# Fitting a nanobody to a mixed helix and loop surface

The chemical problem on the bacterial UPF0235 protein EDM80_04685 is that its binding site mixes hydrophobic side chains, exposed backbone and charges of both signs. A nanobody has to cover the greasy parts without stranding polar groups. All structures and binding outcomes here are computed predictions, with no assay behind them.

Target sequence: MSRLEIKPTRDGLSLRLRVLPKGSHDRVSGPYGGALKVSVRAAPERGKATEAVVKLLAEVLGVPRKDVEVVSGLTSQDKVVVIRGRHGSAADLERVLLAECGEPVGSPWSGTLRCRG

Starting nanobody: QVQLVESGGGLVQAGGSLRLSCGASGTVIRPILVGWYRQASGKQRELVASIFSDGYINYADSVKGRFTISRDNAKNTVYLQMNSLKPEDTAVYYCKAFILSRGRSSFYWGQGTQVTVSS

The predicted pose of the binder on its target:
């Protein structure tokens, strides 16, 4: 059962985001009414939160930042992004996005396994 | 529990080649996303190359045409062939994988392997 509204577009797969600025960590927080809720440490001023969201999603999805395009809501908490070049695997994209355990994406530098049982 | 191990790093002269391997131990049902990242001293970690479950491959612009990512599903191994190496490719290279295992999906990172390109 799909929990995110991921739609095909000409350029890739699109999804809606709900962005919470000035959080404790950059992280994916889970589904929110078909959108993906994300938290970023960045303040909401003039593109800082948007830049942090693009960085977060690019890291999670293993794509260059230029392939994560905010196509709507540049100054809004409610954004639409397109993930370029992902045309046939919405279910796998959803799995990647929703399996984020709330851990900050930048933390793995220590070499510690993130999903110890 | 899945563990990723990188290998194939080392010291090489500019213009040379290395092949990095990322092997997975443990029970792996289906890799969904596998990527190579690198971190040079004093810099942020950056994506180098990735391969998604549908076969879609990404490369960073700085390595396009020189590096090739590939996957051997029988061995649960992902490779990064690095040709025409430059001093600016010097970094610790990390494998990151998002893997479906036992009906759940999880992220895993390797410990990294050093690549040093001398001029």
């Amino acid at each position: 059962m799909s929990r995110l509204e991921i739609k095909p577009t000409r350029d890739g797969l699109s999804l809606r985001l709900r962005v919470l600025p000035k959080g404790s960590h950059d992280r994916v927080s889970g589904p929110y009414g078909g959108a993906l809720k994300v938290s970023v440490r960045a303040a909401p001023e003039r593109g800082k939160a948007t830049e942090a969201v693009v960085k977060l999603l690019a890291e999670v999805l293993g794509v260059p930042r230029k392939d994560v395009e905010v196509v709507s809501g540049l100054t809004s908490q409610d954004k639409v992004v397109v993930i370029r070049g992902r045309h046939g695997s919405a279910a796998d994209l959803e799995r990647v996005l929703l399996a984020e355990c709330g851990e900050p994406v930048g933390s793995p530098w220590s070499g510690t396994l993130r999903c110890r049982g | 529990q899945v563990q990723l191990v990188e290998s194939g790093g080392g010291l090489v002269q500019a213009g040379g080649s290395l092949r990095l391997s990322c092997g997975a131990s443990g029970t792996v049902i289906r890799p969904i996303l596998v990527g190579w990242y690198r971190q040079a001293s004093g810099k942020q970690r950056e994506l180098v190359a990735s391969i998604f479950s549908d076969g879609y491959i990404n490369y960073a612009d700085s390595v396009k045409g020189r590096f090739t990512i590939s996957r051997d599903n029988a061995k649960n191994t992902v490779y990064l062939q690095m040709n025409s190496l430059k001093p600016e490719d010097t970094a610790v290279y990390y494998c990151k994988a998002f893997i479906l295992s036992r009906g759940r999906s999880s992220f895993y990172w390797g410990q990294g392997t050093q690549v040093t390109v001398s001029s």

Numbering is sequential along each chain, not an antibody scheme. Residues belong to the nanobody unless marked as the target's. Each design is compared with the parent, meaning the best design so far.

## CDR2 and CDR3 across the site

Note on Ser53 to Gly with Asn58 to Thr, both in CDR2: predicted binding stays put. Gly53 cannot keep serine's hydrogen bond to target Asp92, while Thr58 rests against target Pro64 as asparagine did. Asp54 gains a hydrogen bond to the backbone of target Gly88, which may offset the loss. The starting design remains the parent.

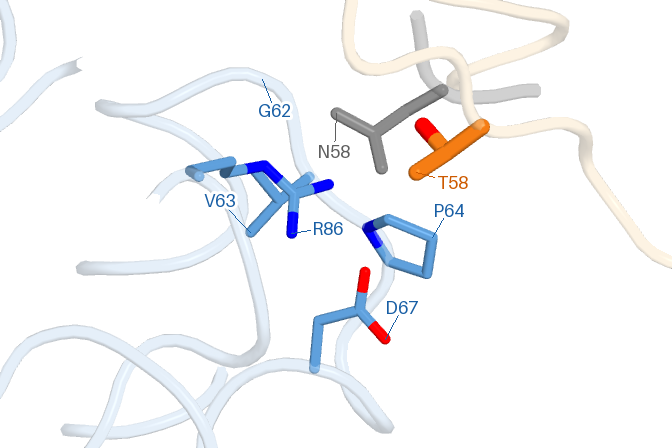
Asn58 to Thr near target Pro64, with the old side chain gray, the new one orange and target residues blue. In every panel, a dashed line is a polar contact in that particular model; the text counts only contacts that most of the models share.

When Tyr56 to Asp (CDR2) and Phe98 to Leu (CDR3) are introduced, modelled binding is essentially unchanged. Asp56 stays against target Arg86 and trades contact with target Gly85 for a hydrogen bond to the target's Gly88 backbone. The smaller Leu98 keeps target Arg95 and Val96 but no longer reaches target Ala99. The pose shifts, and neither substitution is kept.

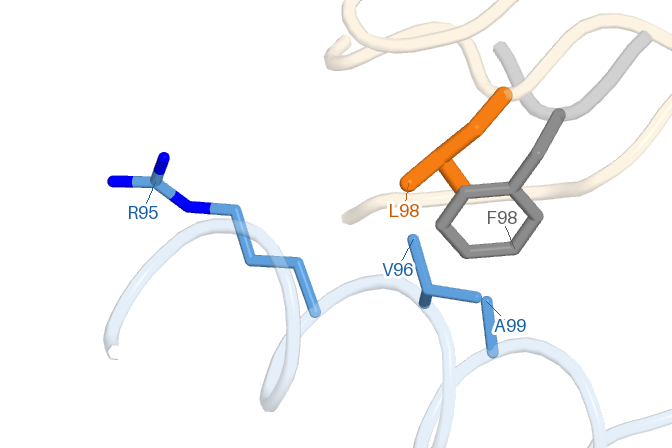
Phe98 to Leu beside target Arg95, Val96 and Ala99.

Quick pass on Phe52 to Tyr (CDR2) with Phe107 to His (CDR3): the pair seems to help predicted binding. Phe52 lay against target Arg86, Ser89 and Asp92; in a shifted pose, Tyr52 hydrogen-bonds to the backbone of target Leu61. His107 gives up contact with target Glu100 but bonds to the target's Val96 backbone. Both rings now carry a polar group suited to exposed backbone, though their contributions cannot be separated. This becomes the parent.

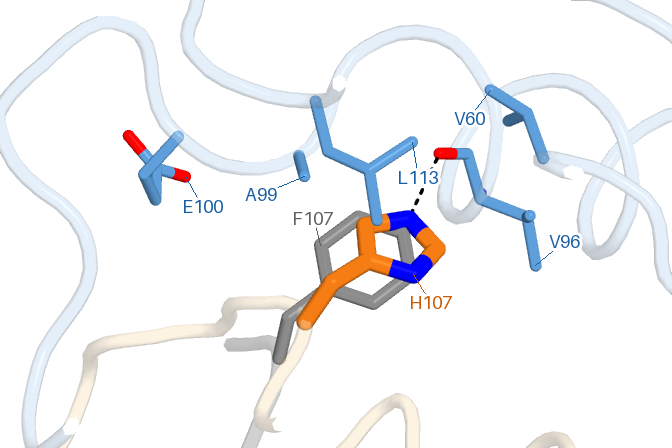
Phe107 to His near target Val96, Ala99 and Glu100.

For Tyr52 to Leu alone, we'd expect weaker binding than the parent's. Leucine touches target Leu93 but has no hydroxyl for the target's Leu61 backbone. The pose shifts, and new hydrogen bonds from Ser53 and Asn58 apparently fail to compensate. Tyr52 stays.

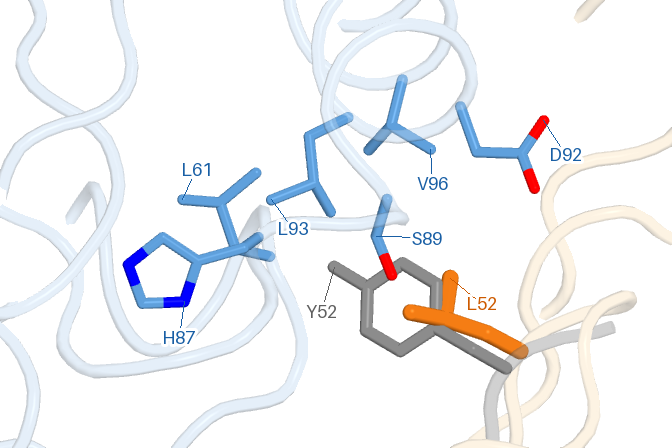
Tyr52 to Leu among target Leu61, Leu93 and Val96.

Under Ser106 to Asp with His107 to Phe, both in CDR3, computed affinity holds steady. Ser106 only grazed target Ala99, and aspartate finds no lasting partner. Phe107 exchanges the backbone hydrogen bond for contact with target Glu100 while staying on target Val96. Either ring seems acceptable, and the parent is unchanged.

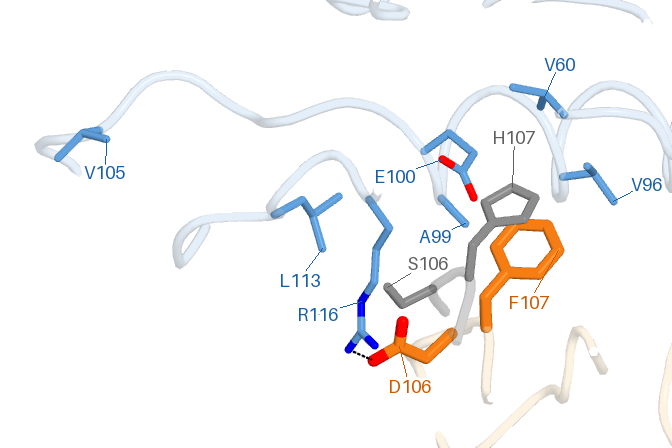
His107 to Phe and Ser106 to Asp near target Val96, Ala99 and Glu100.

## The target's Gly62 loop and neighboring helix

With Ser50 to Glu, Asn58 to Lys and Tyr59 to Arg, all in CDR2, the predicted grip is far looser. In the parent, Ser50 and Asn58 both hydrogen-bond to the backbone of target Gly62, while Tyr59 skims target Pro64. The variant cannot be placed reliably, so its contacts are unknown. Long charged side chains plausibly fit this close approach poorly, but no single one can be blamed. All are dropped.

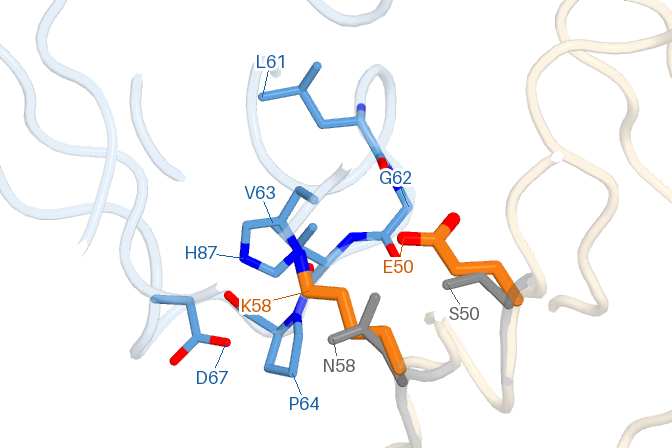
Asn58 to Lys and Ser50 to Glu near target Gly62, Val63 and Pro64, with the variant laid onto the earlier design's pose.

Note on Asn58 to Ser by itself: predicted binding goes up. Serine gives up the bond to target Gly62 and only brushes target Val63, Pro64 and Asp67, so local contacts do not explain the gain. The smaller residue may let the nanobody settle differently: the pose shifts, Tyr52 reaches target Val96, and Ser53 bonds to target Asp92, although framework Tyr37 and Gln44 lose hydrogen bonds. Ser58 is carried forward.

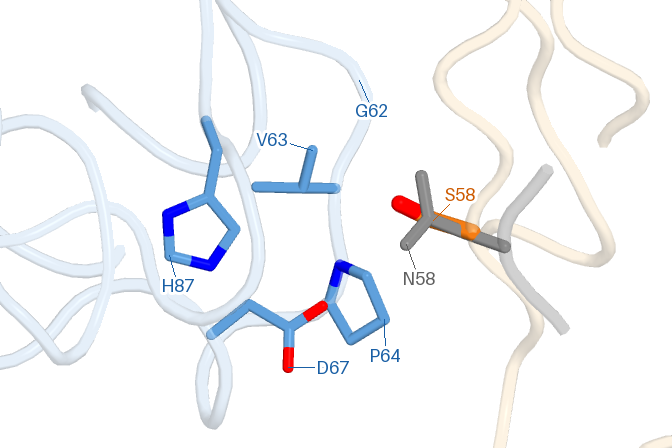
Asn58 to Ser beside target Gly62, Val63, Pro64 and Asp67.

When Pro31 to Leu (CDR1) and Phe98 to Val (CDR3) go in, modelled binding improves. Position 31 makes no persistent target contact either way. Val98 touches only target Val96, where phenylalanine also covered target Arg95 and Ala99. The pose shifts, restoring Arg30's salt bridge to target Asp92 and Tyr37's bond to the target's Glu59 backbone. Reduced bulk or a changed CDR1 shape could be responsible. Both substitutions join the parent.

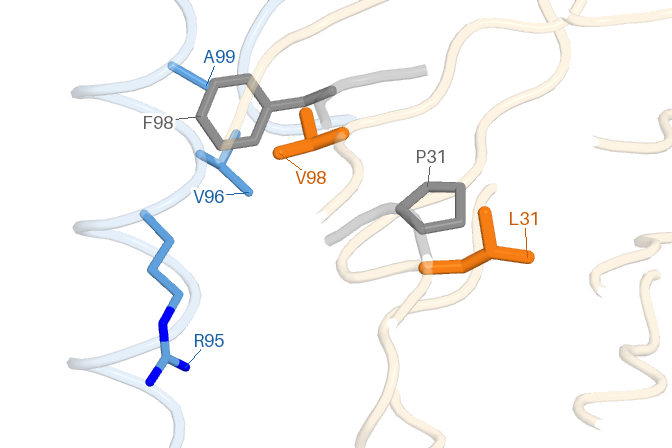
Phe98 to Val and Pro31 to Leu, with target Arg95, Val96 and Ala99.

Quick pass on Tyr52 to Phe with His107 to Asp: the pair looks neutral for predicted binding. Phe52 loses the bond to target Leu61 but lies against target Arg86, Asp92 and Leu93. His107's bond to the target's Ala99 backbone gives way to main-chain bonds from Asp107 to target Glu100 and Gly102. Lys96 loses its salt bridge to target Glu100. These exchanges may cancel, and the parent stands.

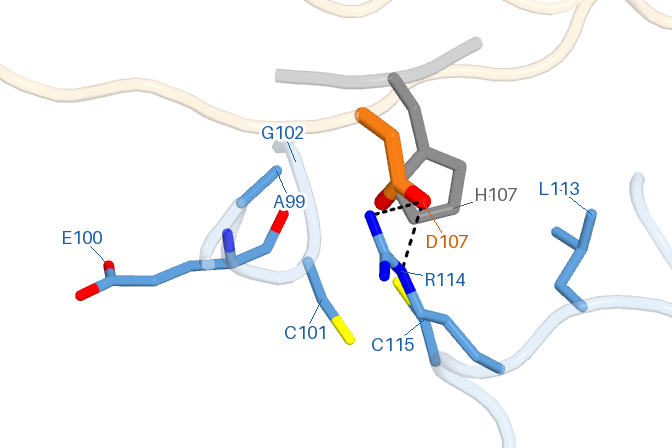
His107 to Asp near target Ala99, Glu100 and Gly102.

For Leu33 to Val (CDR1) with Ser105 to Asp (CDR3), we'd expect binding on par with the parent's. The shorter Val33 keeps target Val96 but loses target Leu61. Asp105 forms a salt bridge with target Arg95, which serine hardly reached. The charge pair may offset the lost hydrophobic contact, but neither substitution is adopted.

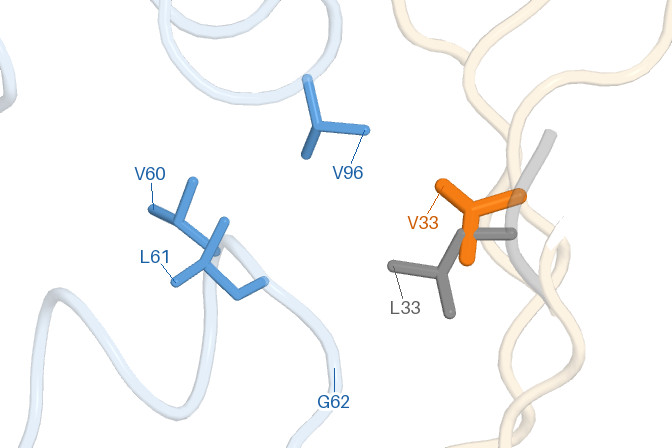
Leu33 to Val near target Leu61 and Val96.

## The CDR2 face

Under Ser50 to Ile with Tyr56 to Phe, computed affinity drops sharply. Ser50 had bonded to target Gly62, and Tyr56 had covered target Gly85 and Arg86. The nanobody now docks differently, with Ile50 against target Asp92 and Phe56 against target Arg95. Branched isoleucine may crowd the Gly62 loop, though the lost tyrosine hydroxyl could also matter. The pair is discarded.

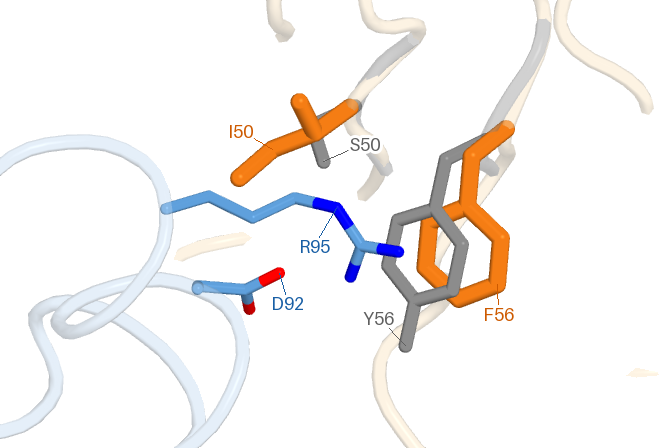
Tyr56 to Phe and Ser50 to Ile with target Asp92 and Arg95, the old binder laid onto the new pose.

With Ser58 to Asn and Tyr59 to Val, the predicted grip is no tighter or looser. Asn58 recovers its bond to target Gly62 and its contact with target Val63 and Pro64, while Val59 loses tyrosine's faint touch on that proline. More contact brings no net gain, so the parent stays.

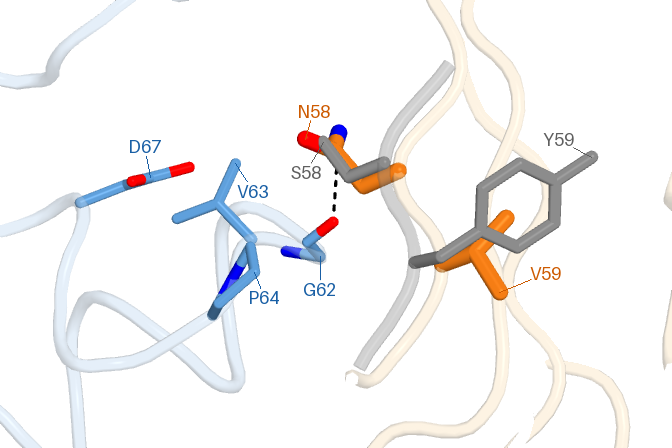
Ser58 to Asn and Tyr59 to Val beside target Gly62, Val63 and Pro64.

Note on Tyr52 to Asn: predicted binding goes down. Asparagine bonds to the backbone of target His87, but gives up tyrosine's bond to target Leu61 and its contact with target Arg86 and Val96. A short polar side chain apparently cannot replace the ring's reach and surface. Tyr52 is retained.

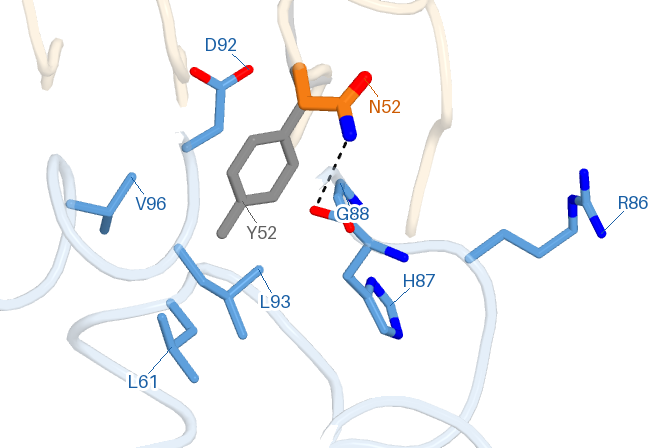
Tyr52 to Asn among target Leu61, Arg86, His87 and Val96.

When Tyr52 to Leu is combined with Tyr59 to Ser, modelled binding is about the same. Leu52 again trades tyrosine's contacts for target Leu93, and position 59 still just skims target Pro64. Ser58 gains a hydrogen bond to target Arg86. Leucine's earlier cost therefore seems to depend on context, since both the parent and the accompanying substitution differ here. Neither change is kept.

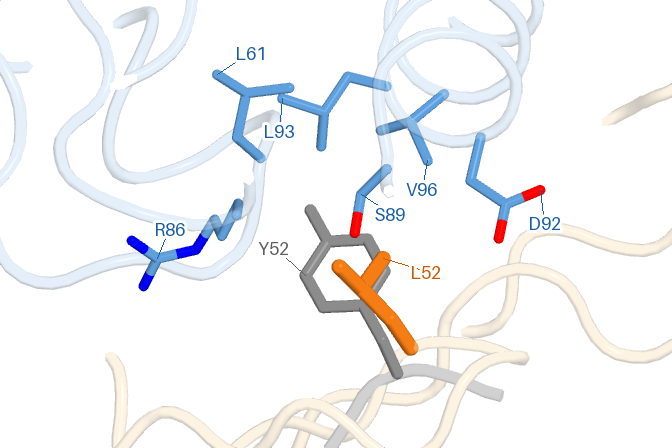
Tyr52 to Leu near target Leu61, Arg86, Leu93 and Val96.

Quick pass on Ser50 to Gly: it seems neutral for predicted binding. The serine's hydrogen bond to target Gly62 disappears, but Ser58 takes up bonding to that backbone and Tyr56 reaches target Val63. Small size may matter more at position 50 than the hydroxyl does. The parent keeps serine.

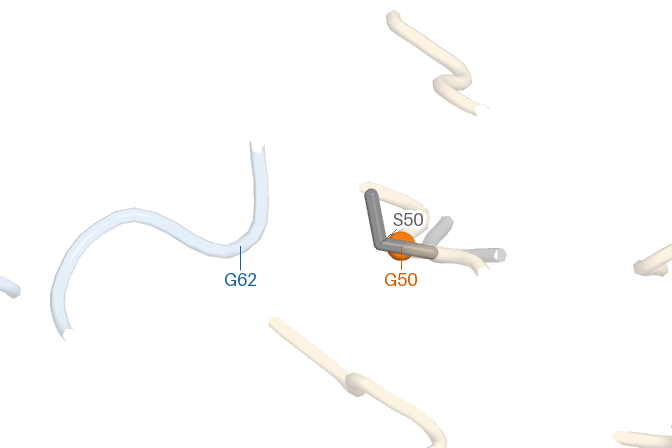
Ser50 to Gly next to target Gly62.

## Around the target's Asp92 and Val96

For Arg30 to His (CDR1), Ser53 to Ala and His107 to Phe together, we'd expect stronger binding. His30 sits clear of the target, shedding both arginine's salt bridge to target Asp92 and its closeness to the like-charged target Arg95. Ala53 also stops bonding to that aspartate. Phe107 replaces a backbone hydrogen bond with contact across target Ala99 and Glu100. Asp54 gains a bond to the target's Ser89 backbone, and Leu100 meets target Arg95. Less repulsion and better packing may both contribute, but no substitution is isolated. All three enter the parent.

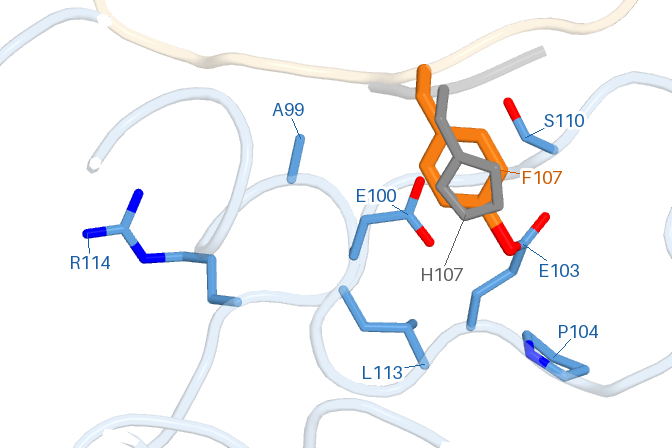
His107 to Phe near target Ala99, Glu100 and Pro104.

Under Tyr52 to Glu, Asp54 to Glu and Val98 to Ala, computed affinity falls steeply. The parent has Tyr52 spanning target Leu61, Arg86 and Val96, Asp54 salt-bridged to target Arg86, and Val98 against target Val96. No dependable pose emerges for the variant. Extra negative charge near target Asp92 and lost hydrophobic surface are both plausible causes. The parent is kept.

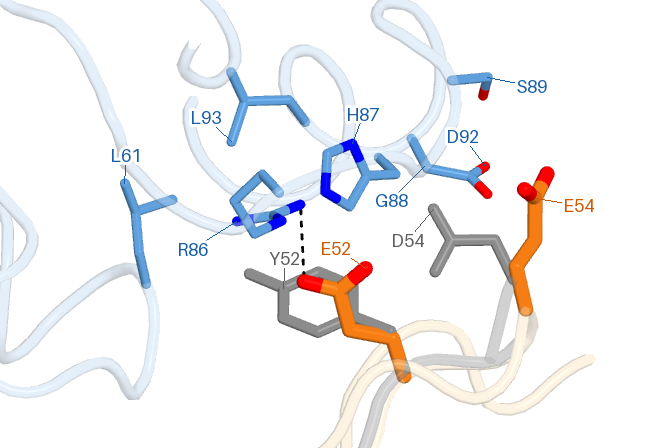
Tyr52 to Glu and Asp54 to Glu near target Leu61, Arg86, Ser89 and Asp92.

With Leu33 to Val and Ser58 to Asn, the predicted grip is looser. Val33 scarcely reaches target Val96. Asn58 keeps the bond to target Gly62 and adds contact with target Val63 and Pro64, yet Tyr52 loses target Val96 and Asp54 loses target Ser89. Each substitution was tolerated in an earlier pairing, so the cost may lie in combining them or in this parent. Neither is kept.

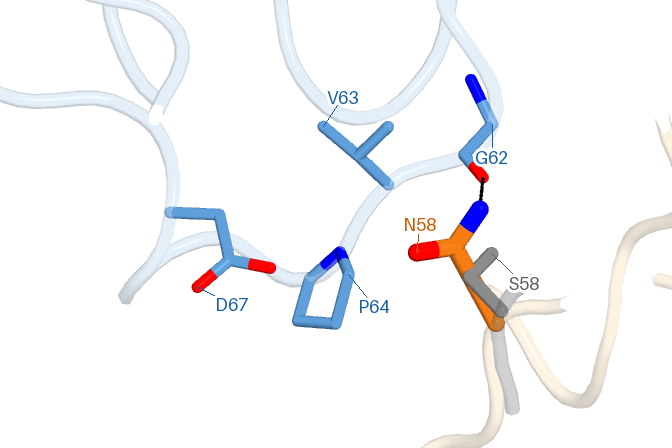
Ser58 to Asn beside target Gly62, Val63 and Pro64.

## What this target wants

The best design overall differs from the start by His30, Leu31, Tyr52, Ala53, Ser58 and Val98, with position 107 back at phenylalanine. It is predicted to bind far better than the start, with a confidently modelled interface.

Final sequence: QVQLVESGGGLVQAGGSLRLSCGASGTVIHLILVGWYRQASGKQRELVASIYADGYISYADSVKGRFTISRDNAKNTVYLQMNSLKPEDTAVYYCKAVILSRGRSSFYWGQGTQVTVSS

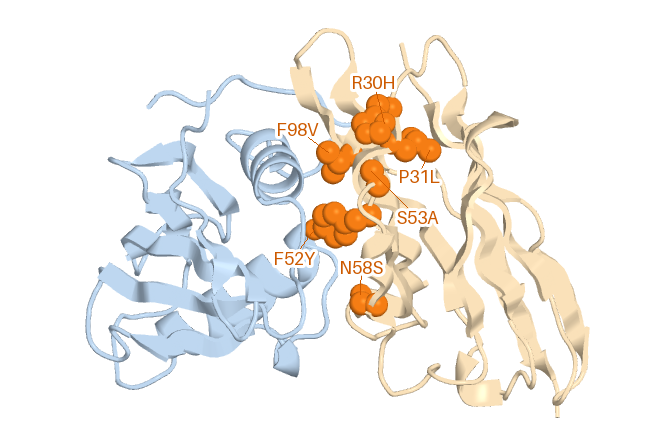
The whole final complex, target pale blue and binder pale orange, with side chains that differ from the start as orange spheres.

The predictions favor small residues facing the target's Gly62 loop: serine or glycine at 50, and serine at 58. At 52 they favor an aromatic ring, with tyrosine best supported because it can both bond to the target's Leu61 backbone and cover target Val96. Leu33 and Val98 complete a hydrophobic cluster around that valine, while Phe107 lies farther along the helix at a more tolerant position.

Around this core, the favored model pairs Asp54 with target Arg86, Lys96 with target Glu100, and framework Arg45 with target Glu59. Tyr56 covers target Val63 and Arg86, and framework Leu47 rests on the Gly62 loop. Most of these were never varied, and none alone, so their individual value is uncertain.

The predictions argue against a short polar residue at 52 and, less directly, against bulk or charge at 50, added acid near target Asp92, and trimming the cluster around target Val96. They favor overall fit over any single polar bond, since several predicted gains come with a hydrogen bond or salt bridge given up.